# Designing a nanobody against a DUF721 domain-containing protein

The target is a DUF721 domain-containing protein from a Rhodothermales bacterium, and the sequence used may be a single domain of it. The binding site is mostly helical, mixing nonpolar side chains with polar and charged ones. The binder is a 121-residue nanobody.

Target sequence: MSRFKRPSQLGSLLSDLVDDLGLAGRLDEAKVEETWKQVVGPQAGRVTRRVRMHGGTLTVYLTDATWRHALHAQRAEWRERLNDALGSEAVSEIVFR

Starting nanobody: QVQLVESGGGLVQAGGSLRLSCAASGFDVEVWRMEWYRQAPGKEREGELVASIRGHGTRYADSVKGRFTISRDNAKNTVYLQMNSLKPEDTAVYYCNVEYKGVFSPRTNYWGQGTQVTVSA

Backbone model:
């Protein structure tokens, strides 16, 4: 039986792993963004321009000043709510821009 | 608007089973704590927490542990209470609950209308 396929090369295996880790990293940020929108509600998508996750800091870019003010005023509570929904303390700070 | 609608109650003999449903709208059941409460006949203002689900975690009152199962279908935005080995003392109106906070509103408890479960001997 000659059909057991070893990974063709170590370099190819490492490249696949790097791609998977990179994809997994984007999925983690996408999961945080998805969860954020679930937590604050469907209207959040209409006013959220972009979300970035870096070093435990989640930056939420908003197109509406009233939303920015309301979220900022209770940002600690929203961070706690988000982390509860994520099931971990992944977010150490939320910044609204 | 946040709304909860219970269904699935009815009359069943002791030892039987029922599944209650709580259809939710206005928020995502996946990321909010959902709970079932019950109020026995003649016990006005006496509600008992029956089961709770948040994320992958569940909790049950001792009186129902091992017999009742809370679960969630995120695609239908619906929470269930599977009730097995029912006893006459499980007779009550069952209510679904969420403590929900909107961005522009205070944290508020929302309740459904309730669904009657009656277990006959």
């Amino acid at each position: 039986m000659s059909r057991f396929k070893r990974p063709s090369q170590l370099g190819s295996l490492l490249s696949d792993l790097v791609d998977d880790l990179g994809l997994a990293g984007r999925l983690d940020e996408a999961k945080v963004e998805e969860t954020w929108k679930q937590v604050v509600g469907p209207q959040a998508g209409r006013v959220t321009r972009r979300v970035r996750m870096h070093g435990g800091t989640l930056t939420v870019y908003l197109t509406d000043a009233t939303w920015r003010h309301a979220l900022h005023a209770q940002r600690a509570e929203w961070r706690e709510r988000l982390n509860d929904a994520l099931g971990s303390e992944a977010v150490s700070e939320i910044v609204f821009r | 608007q946040v709304q909860l609608v219970e269904s699935g109650g009815g009359l069943v003999q002791a030892g039987g089973s029922l599944r209650l449903s709580c259809a939710a709208s206005g928020f995502d059941v996946e990321v909010w704590r959902m709970e079932w409460y019950r109020q026995a006949p003649g016990k006005e203002r006496e509600g008992e927490l029956v089961a709770s689900i948040r994320g992958h975690g569940t909790r049950y009152a001792d009186s129902v542990k091992g017999r009742f199962t809370i679960s969630r279908d995120n695609a239908k935005n619906t929470v269930y209470l599977q009730m097995n080995s029912l006893k006459p003392e499980d007779t009550a109106v069952y209510y679904c609950n969420v403590e929900y906070k909107g961005v522009f509103s205070p944290r508020t408890n929302y309740w459904g209308q309730g669904t009657q479960v009656t277990v006959s001997a």

Residues are numbered sequentially along each chain, not by an antibody scheme. All structures and effects on binding here are computed estimates, not measurements. Each step mutates the nanobody and is compared with the parent sequence, meaning the best design up to that point.

## CDR3 and the CDR1 edge

Q: Step 1 is Y100→F/F104→G, both in CDR3. Y100 has no stable contact with the target, while F104 rests against target T66, W67 and A70. How would you characterise the predicted outcome?

A: Greatly impaired binding is predicted. The variant has no reliable placement on the target, so there are no new contacts to read. Glycine removes an aromatic ring from the interface and may loosen the loop, but this step cannot separate that from the change at 100.

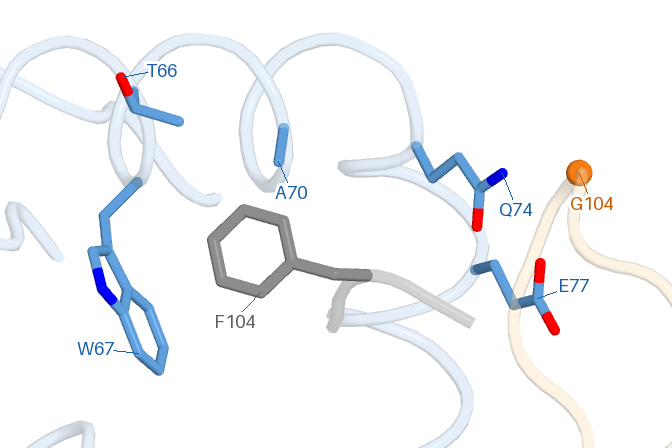
Close-up of F104→G near target T66, W67 and A70, with the old side chain gray, the new one orange and target residues blue. In every panel, a dashed line is a polar contact in that particular model; the discussion ignores those that don't recur across predictions.

Q: Step 2, Y100→F/F104→L, again changes the non-contacting Y100, and puts leucine where F104 meets target T66, W67 and A70. Relative to the parent sequence, would it be expected to raise or lower binding?

A: Lower it, most likely, and by a lot. Again no dependable complex emerges. Leucine keeps position 104 hydrophobic, so either that is not enough or the shared Y100→F is responsible.

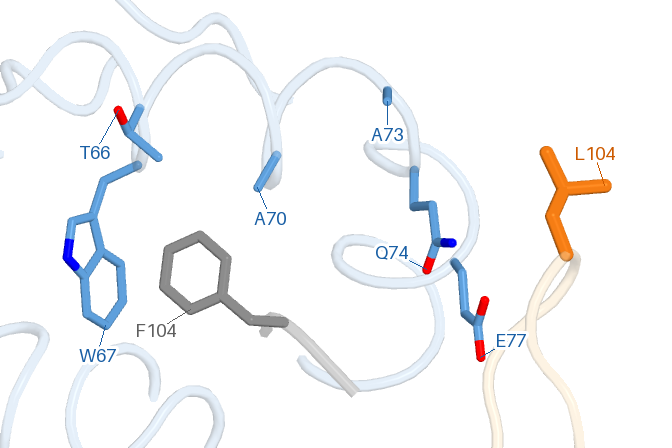
Close-up of F104→L near target T66, W67 and A70.

Q: Step 3 is D28→N in CDR1, where the aspartate hydrogen-bonds to target Q38. Would it make the binder better in the prediction?

A: Probably not; it looks worse. N28 only grazes target Q38. Binder E30 also loses its hydrogen bond to target Q38, and the backbone of binder V31 loses its bond to target R81. The charged carboxylate may be a better acceptor than the neutral amide, helping to seat this stretch of CDR1.

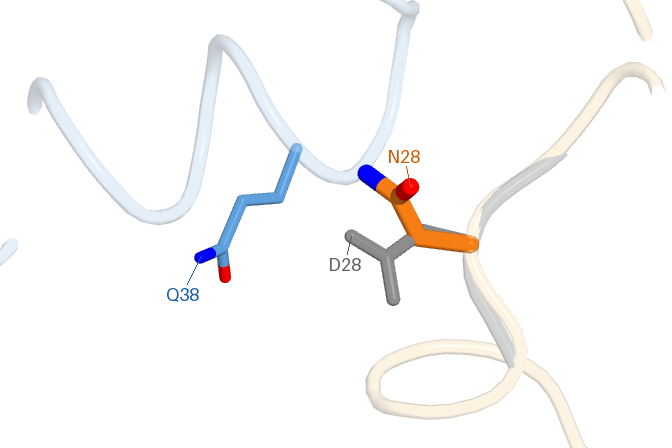
Close-up of D28→N beside target Q38.

Q: Step 4 is Y100→F alone, at the CDR3 position with no lasting target contact. Should I expect it to boost binding?

A: No, expect a steep decline, with no reliable bound position predicted. Target contacts do not explain this. The only thing removed is a hydroxyl group, which may help hold CDR3 in shape. Since this mutation is so damaging alone, steps 1 and 2 say little about position 104.

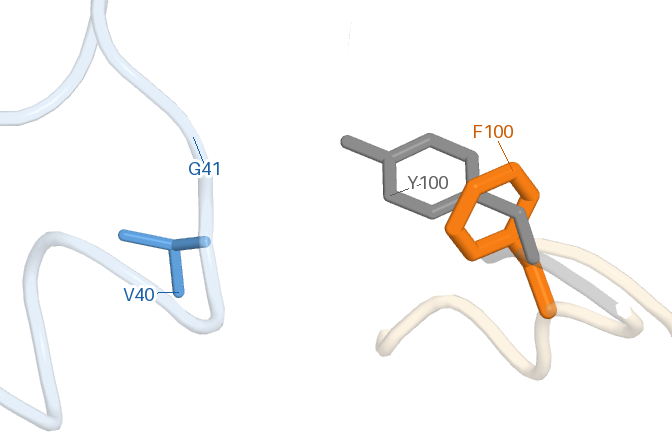
Close-up of Y100→F with target V40 and G41.

Q: Step 5 is G102→V/R107→S in CDR3. G102 just brushes target W78, and R107 forms a salt bridge with target E77. Is predicted binding impaired?

A: Yes, severely, and the binder finds no convincing place on the target. A branched valine could strain the loop, and serine cannot keep the salt bridge, but neither effect is isolated here.

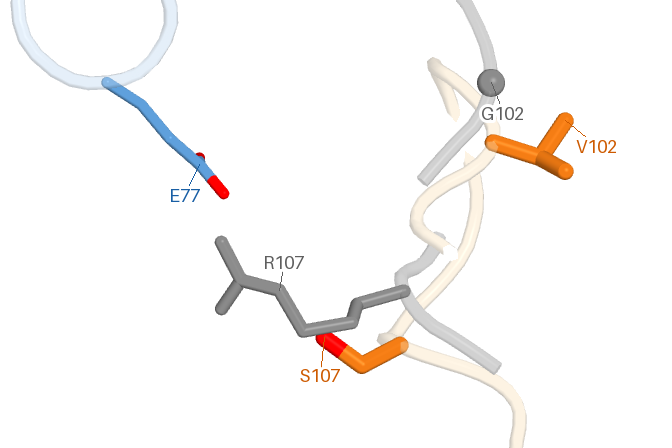
Close-up of G102→V/R107→S with target E77.

## Around target R81 and the neighbouring nonpolar patch

Q: Step 6 is R54→N in CDR2. R54 lies against target D84 and hydrogen-bonds to its backbone, close to the positive charge of target R81. What happens to predicted binding?

A: It improves, and this variant becomes the parent sequence. N54 also touches and hydrogen-bonds to target D84, and the nanobody shifts. Binder G55 gains a backbone-to-backbone hydrogen bond with target D84, binder H56 meets target G87, and binder R59 reaches target F4. A short, neutral side chain probably relieves repulsion from target R81 and lets CDR2 settle closer.

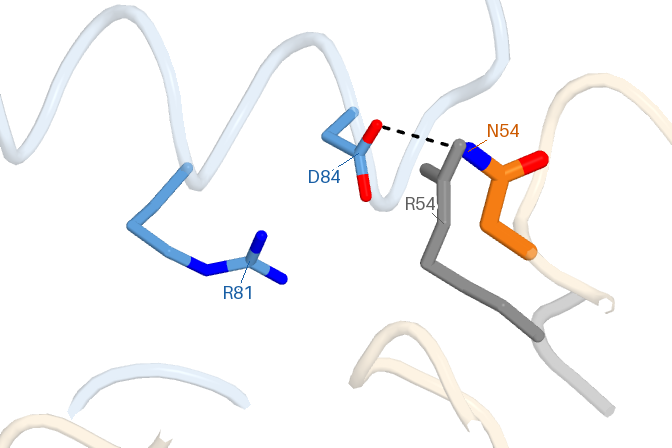
Close-up of R54→N with target R81 and D84.

Q: Step 7 is V103→D in CDR3, where the valine nestles among target V40, W67, L71 and W78. How would you characterise the predicted outcome?

A: Heavily impaired binding is predicted, with no credible docked arrangement. These target residues form a hydrophobic patch. Burying a carboxylate there would likely strip away its water without supplying a charged partner.

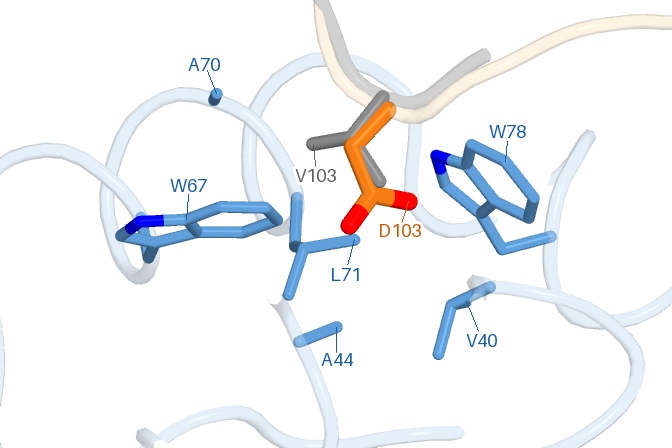
Close-up of V103→D among target V40, W67, L71 and W78.

Q: Step 8 is E30→L/R107→G. E30 in CDR1 hydrogen-bonds to target Q38, and R107 in CDR3 pairs with target E77. Relative to the parent sequence, would this be expected to raise or lower binding?

A: Lower it, most likely. L30 hardly reaches target Q38, and G107 only skims target R81. Binder K101 gains contact with target R81, while binder R59 leaves target F4. Neither new residue can make its predecessor's polar bond, so either could account for the decline.

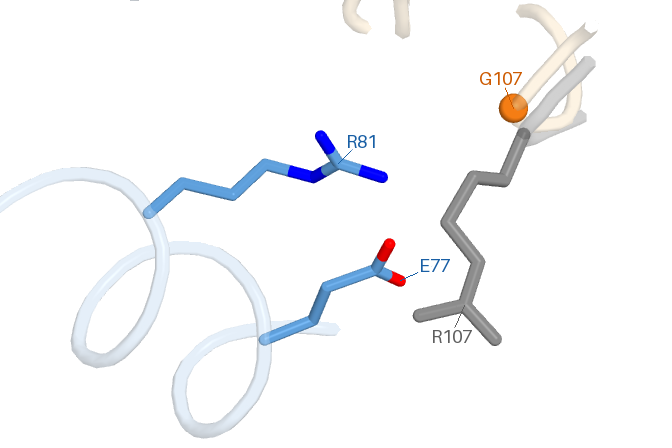
Close-up of R107→G with target E77 and R81.

Q: Step 9 is S52→R/R107→G. S52 in CDR2 lightly touches target F4, and R107 has its salt bridge to target E77. Would this make the binder better in the prediction?

A: Probably, yes, and both mutations join R54→N in the parent sequence. R52 has no stable target contact, G107 only skims target R81, and binder R59 leaves target F4. But the nanobody shifts: binder E99 gains a salt bridge and a backbone hydrogen bond with target R81, and binder K101 now lies against that arginine too.

Removing the bulky, positive R107 may help CDR3 close around target R81, though neither mutation is tested alone. The salt bridge to target E77 appears dispensable, which casts suspicion on E30→L in step 8.

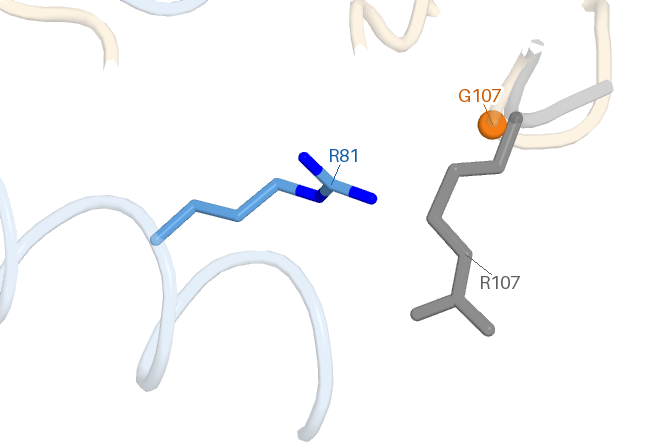
Close-up of R107→G beside target R81.

## The flanking loops and the framework

Q: Step 10 is G55→L/F104→Y. G55 in CDR2 bonds backbone to backbone with target D84, and F104 in CDR3 sits on target T66, W67 and A70. Should I expect a boost in binding?

A: No, expect a large decline; the prediction yields no trustworthy complex. Leucine may crowd the close approach of the backbones, and tyrosine brings a hydroxyl to a largely nonpolar contact. Their effects cannot be separated here.

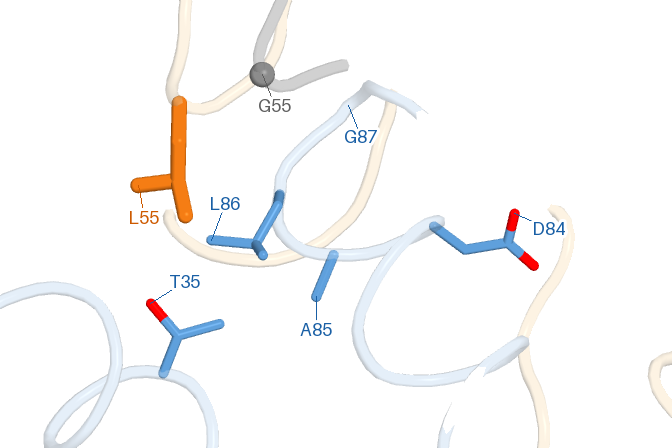
Close-up of G55→L near target D84, A85, L86 and G87.

Q: Step 11 is L49→M, at a framework position with no persistent target contact. Is predicted binding impaired?

A: No, it is roughly preserved, and the parent sequence keeps L49. M49 makes no stable contact either. Exchanging similar hydrophobic side chains outside the contact surface probably disturbs little.

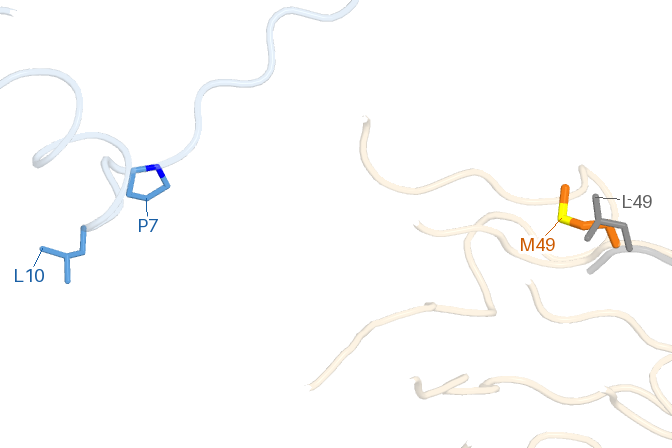
Close-up of L49→M with target P7 and L10.

Q: Step 12 is V31→I in CDR1, where the valine fits against target Q38, V39 and A85. What happens to predicted binding?

A: It gets much weaker. I31 still touches target Q38 and V39 but loses A85. Binder E30 loses its hydrogen bond to target Q38, and binder W32 its contact with target V39. The space seems to suit valine closely, so even one more carbon may displace CDR1.

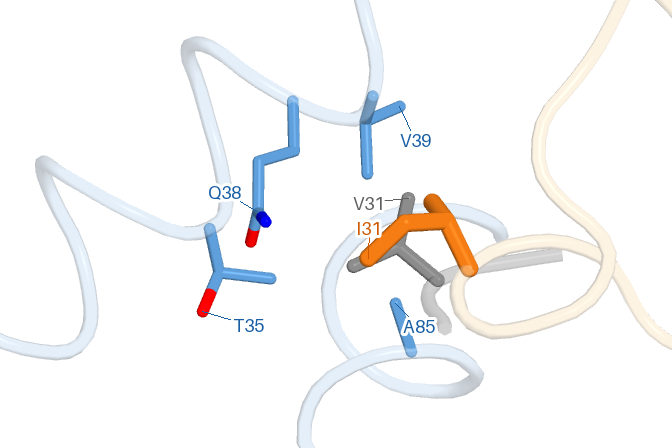
Close-up of V31→I with target T35, Q38, V39 and A85.

Q: Step 13 is V31→Y/F104→W. V31 contacts target Q38, V39 and A85, and F104 contacts target T66, W67 and A70. How would you characterise the predicted outcome?

A: Impaired binding is predicted. W104 keeps the same partners, but Y31 retains only target Q38, and binder E30 and W32 lose the same contacts as in step 12. That points toward crowding at 31, without clearing the tryptophan. The contacts do not explain why this pair does less harm than isoleucine alone.

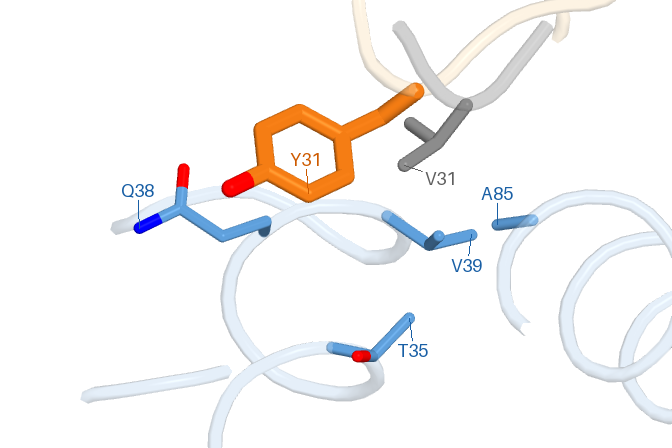
Close-up of V31→Y with target T35, Q38, V39 and A85.

Q: Step 14 is G55→A, at the CDR2 glycine whose backbone bonds to that of target D84. Relative to the parent sequence, would it be expected to raise or lower binding?

A: Lower it, most likely, and sharply. A55 touches target A85, but the backbone bond is gone. Target D84 also loses its salt bridge with binder R33 and its hydrogen bond and packing with binder N54. Glycine probably allows a close approach or backbone bend that even a methyl group obstructs, which would also fit step 10.

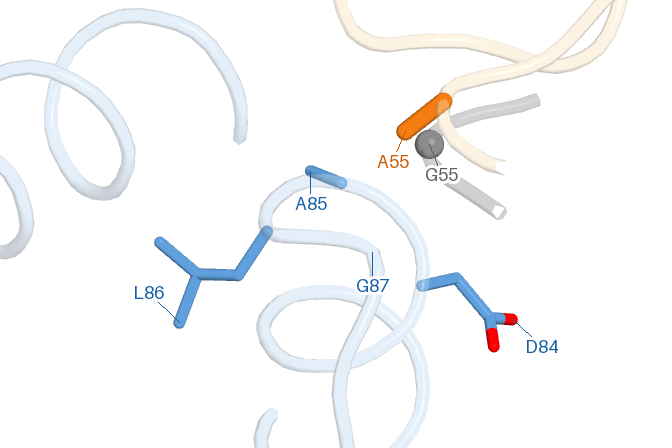
Close-up of G55→A near target D84, A85, L86 and G87.

## Within CDR3

Q: Step 15 is E99→Q/N109→Q. E99 holds target R81 through a salt bridge and a backbone hydrogen bond, while N109 has no stable target contact. Would this make the binder better in the prediction?

A: Probably not; it looks far worse, with no well-defined binding position. Neutral glutamine cannot form the salt bridge, making position 99 the natural suspect. Still, step 4 shows that a non-contacting residue can matter, so N109→Q may contribute.

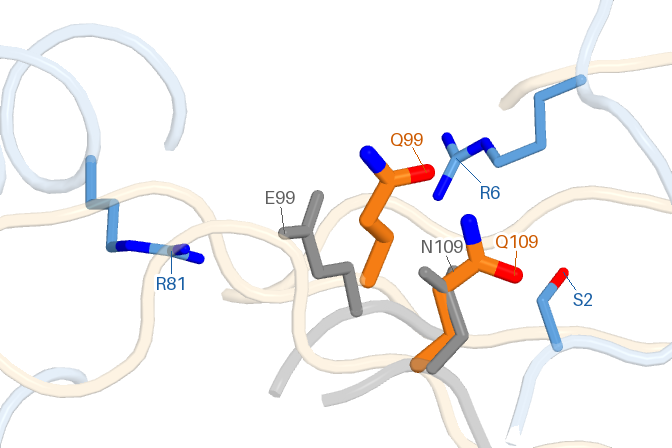
Close-up of E99→Q/N109→Q with target S2, R6 and R81.

Q: Step 16 is G102→A, at the glycine that brushes target W78. Should I expect it to boost binding?

A: No, expect essentially no change, and the parent sequence keeps G102. A102 touches target W78 just as lightly, and binder K101 loses contact with target Q74 at no clear cost. This position seems to accept a methyl group, though the valine of step 5 may be too much.

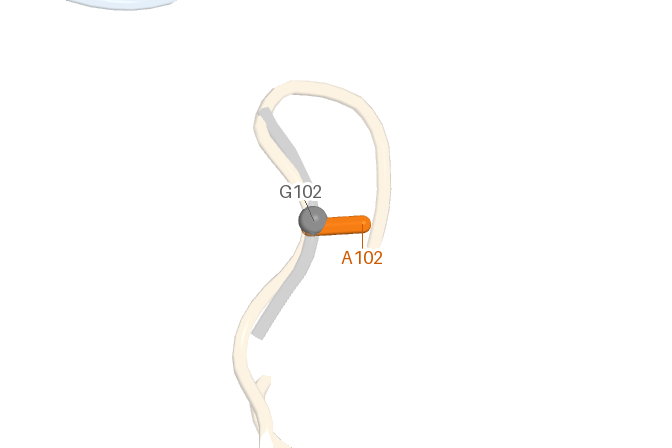
Close-up of G102→A, with no target residue near enough to be drawn.

## What this target wants from a binder

The best design comes from step 9 and carries S52→R/R54→N/R107→G. It is predicted to bind far better than the starting nanobody, with a confidently modelled interface.

Final nanobody: QVQLVESGGGLVQAGGSLRLSCAASGFDVEVWRMEWYRQAPGKEREGELVARINGHGTRYADSVKGRFTISRDNAKNTVYLQMNSLKPEDTAVYYCNVEYKGVFSPGTNYWGQGTQVTVSA

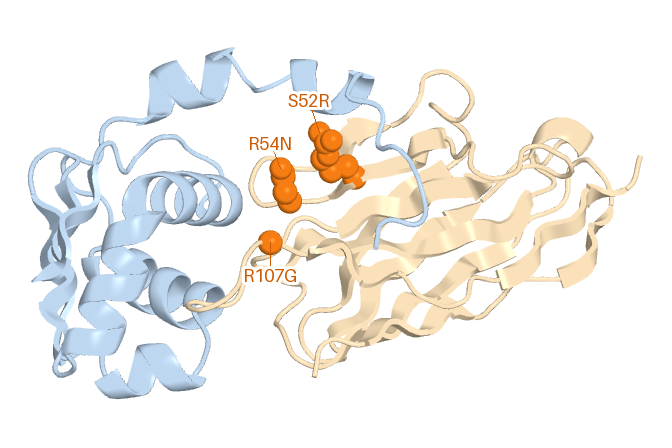
The whole final complex, with the target pale blue, the binder pale orange and side chains that differ from the start shown as orange spheres.

The predictions favor a nonpolar CDR3 tip, with binder V103 against target W67, L71 and W78, and an aromatic ring at binder 104 against target T66, W67 and A70. Position 104 is never mutated alone, so its tolerance is uncertain.

At target R81, they favor an acidic partner in binder E99, packing from binder W32 and K101, and no arginine at binder 54 or, less certainly, 107. At target D84, they favor binder R33 for a salt bridge, the small neutral N54 for a hydrogen bond, and G55 for backbone pairing, with binder H56 resting on target G87 and S88. In CDR1, they favor E30 as a hydrogen-bonding partner for target Q38 and a side chain no larger than valine at 31.

The predictions argue against a negative charge at binder 103, added bulk at 31 or 55, and removal of the Y100 hydroxyl, even though that tyrosine has no stable target contact. Neutralising binder D28 also looks costly in the starting design. Methionine at binder 49 and alanine at 102 appear tolerated but bring no predicted gain.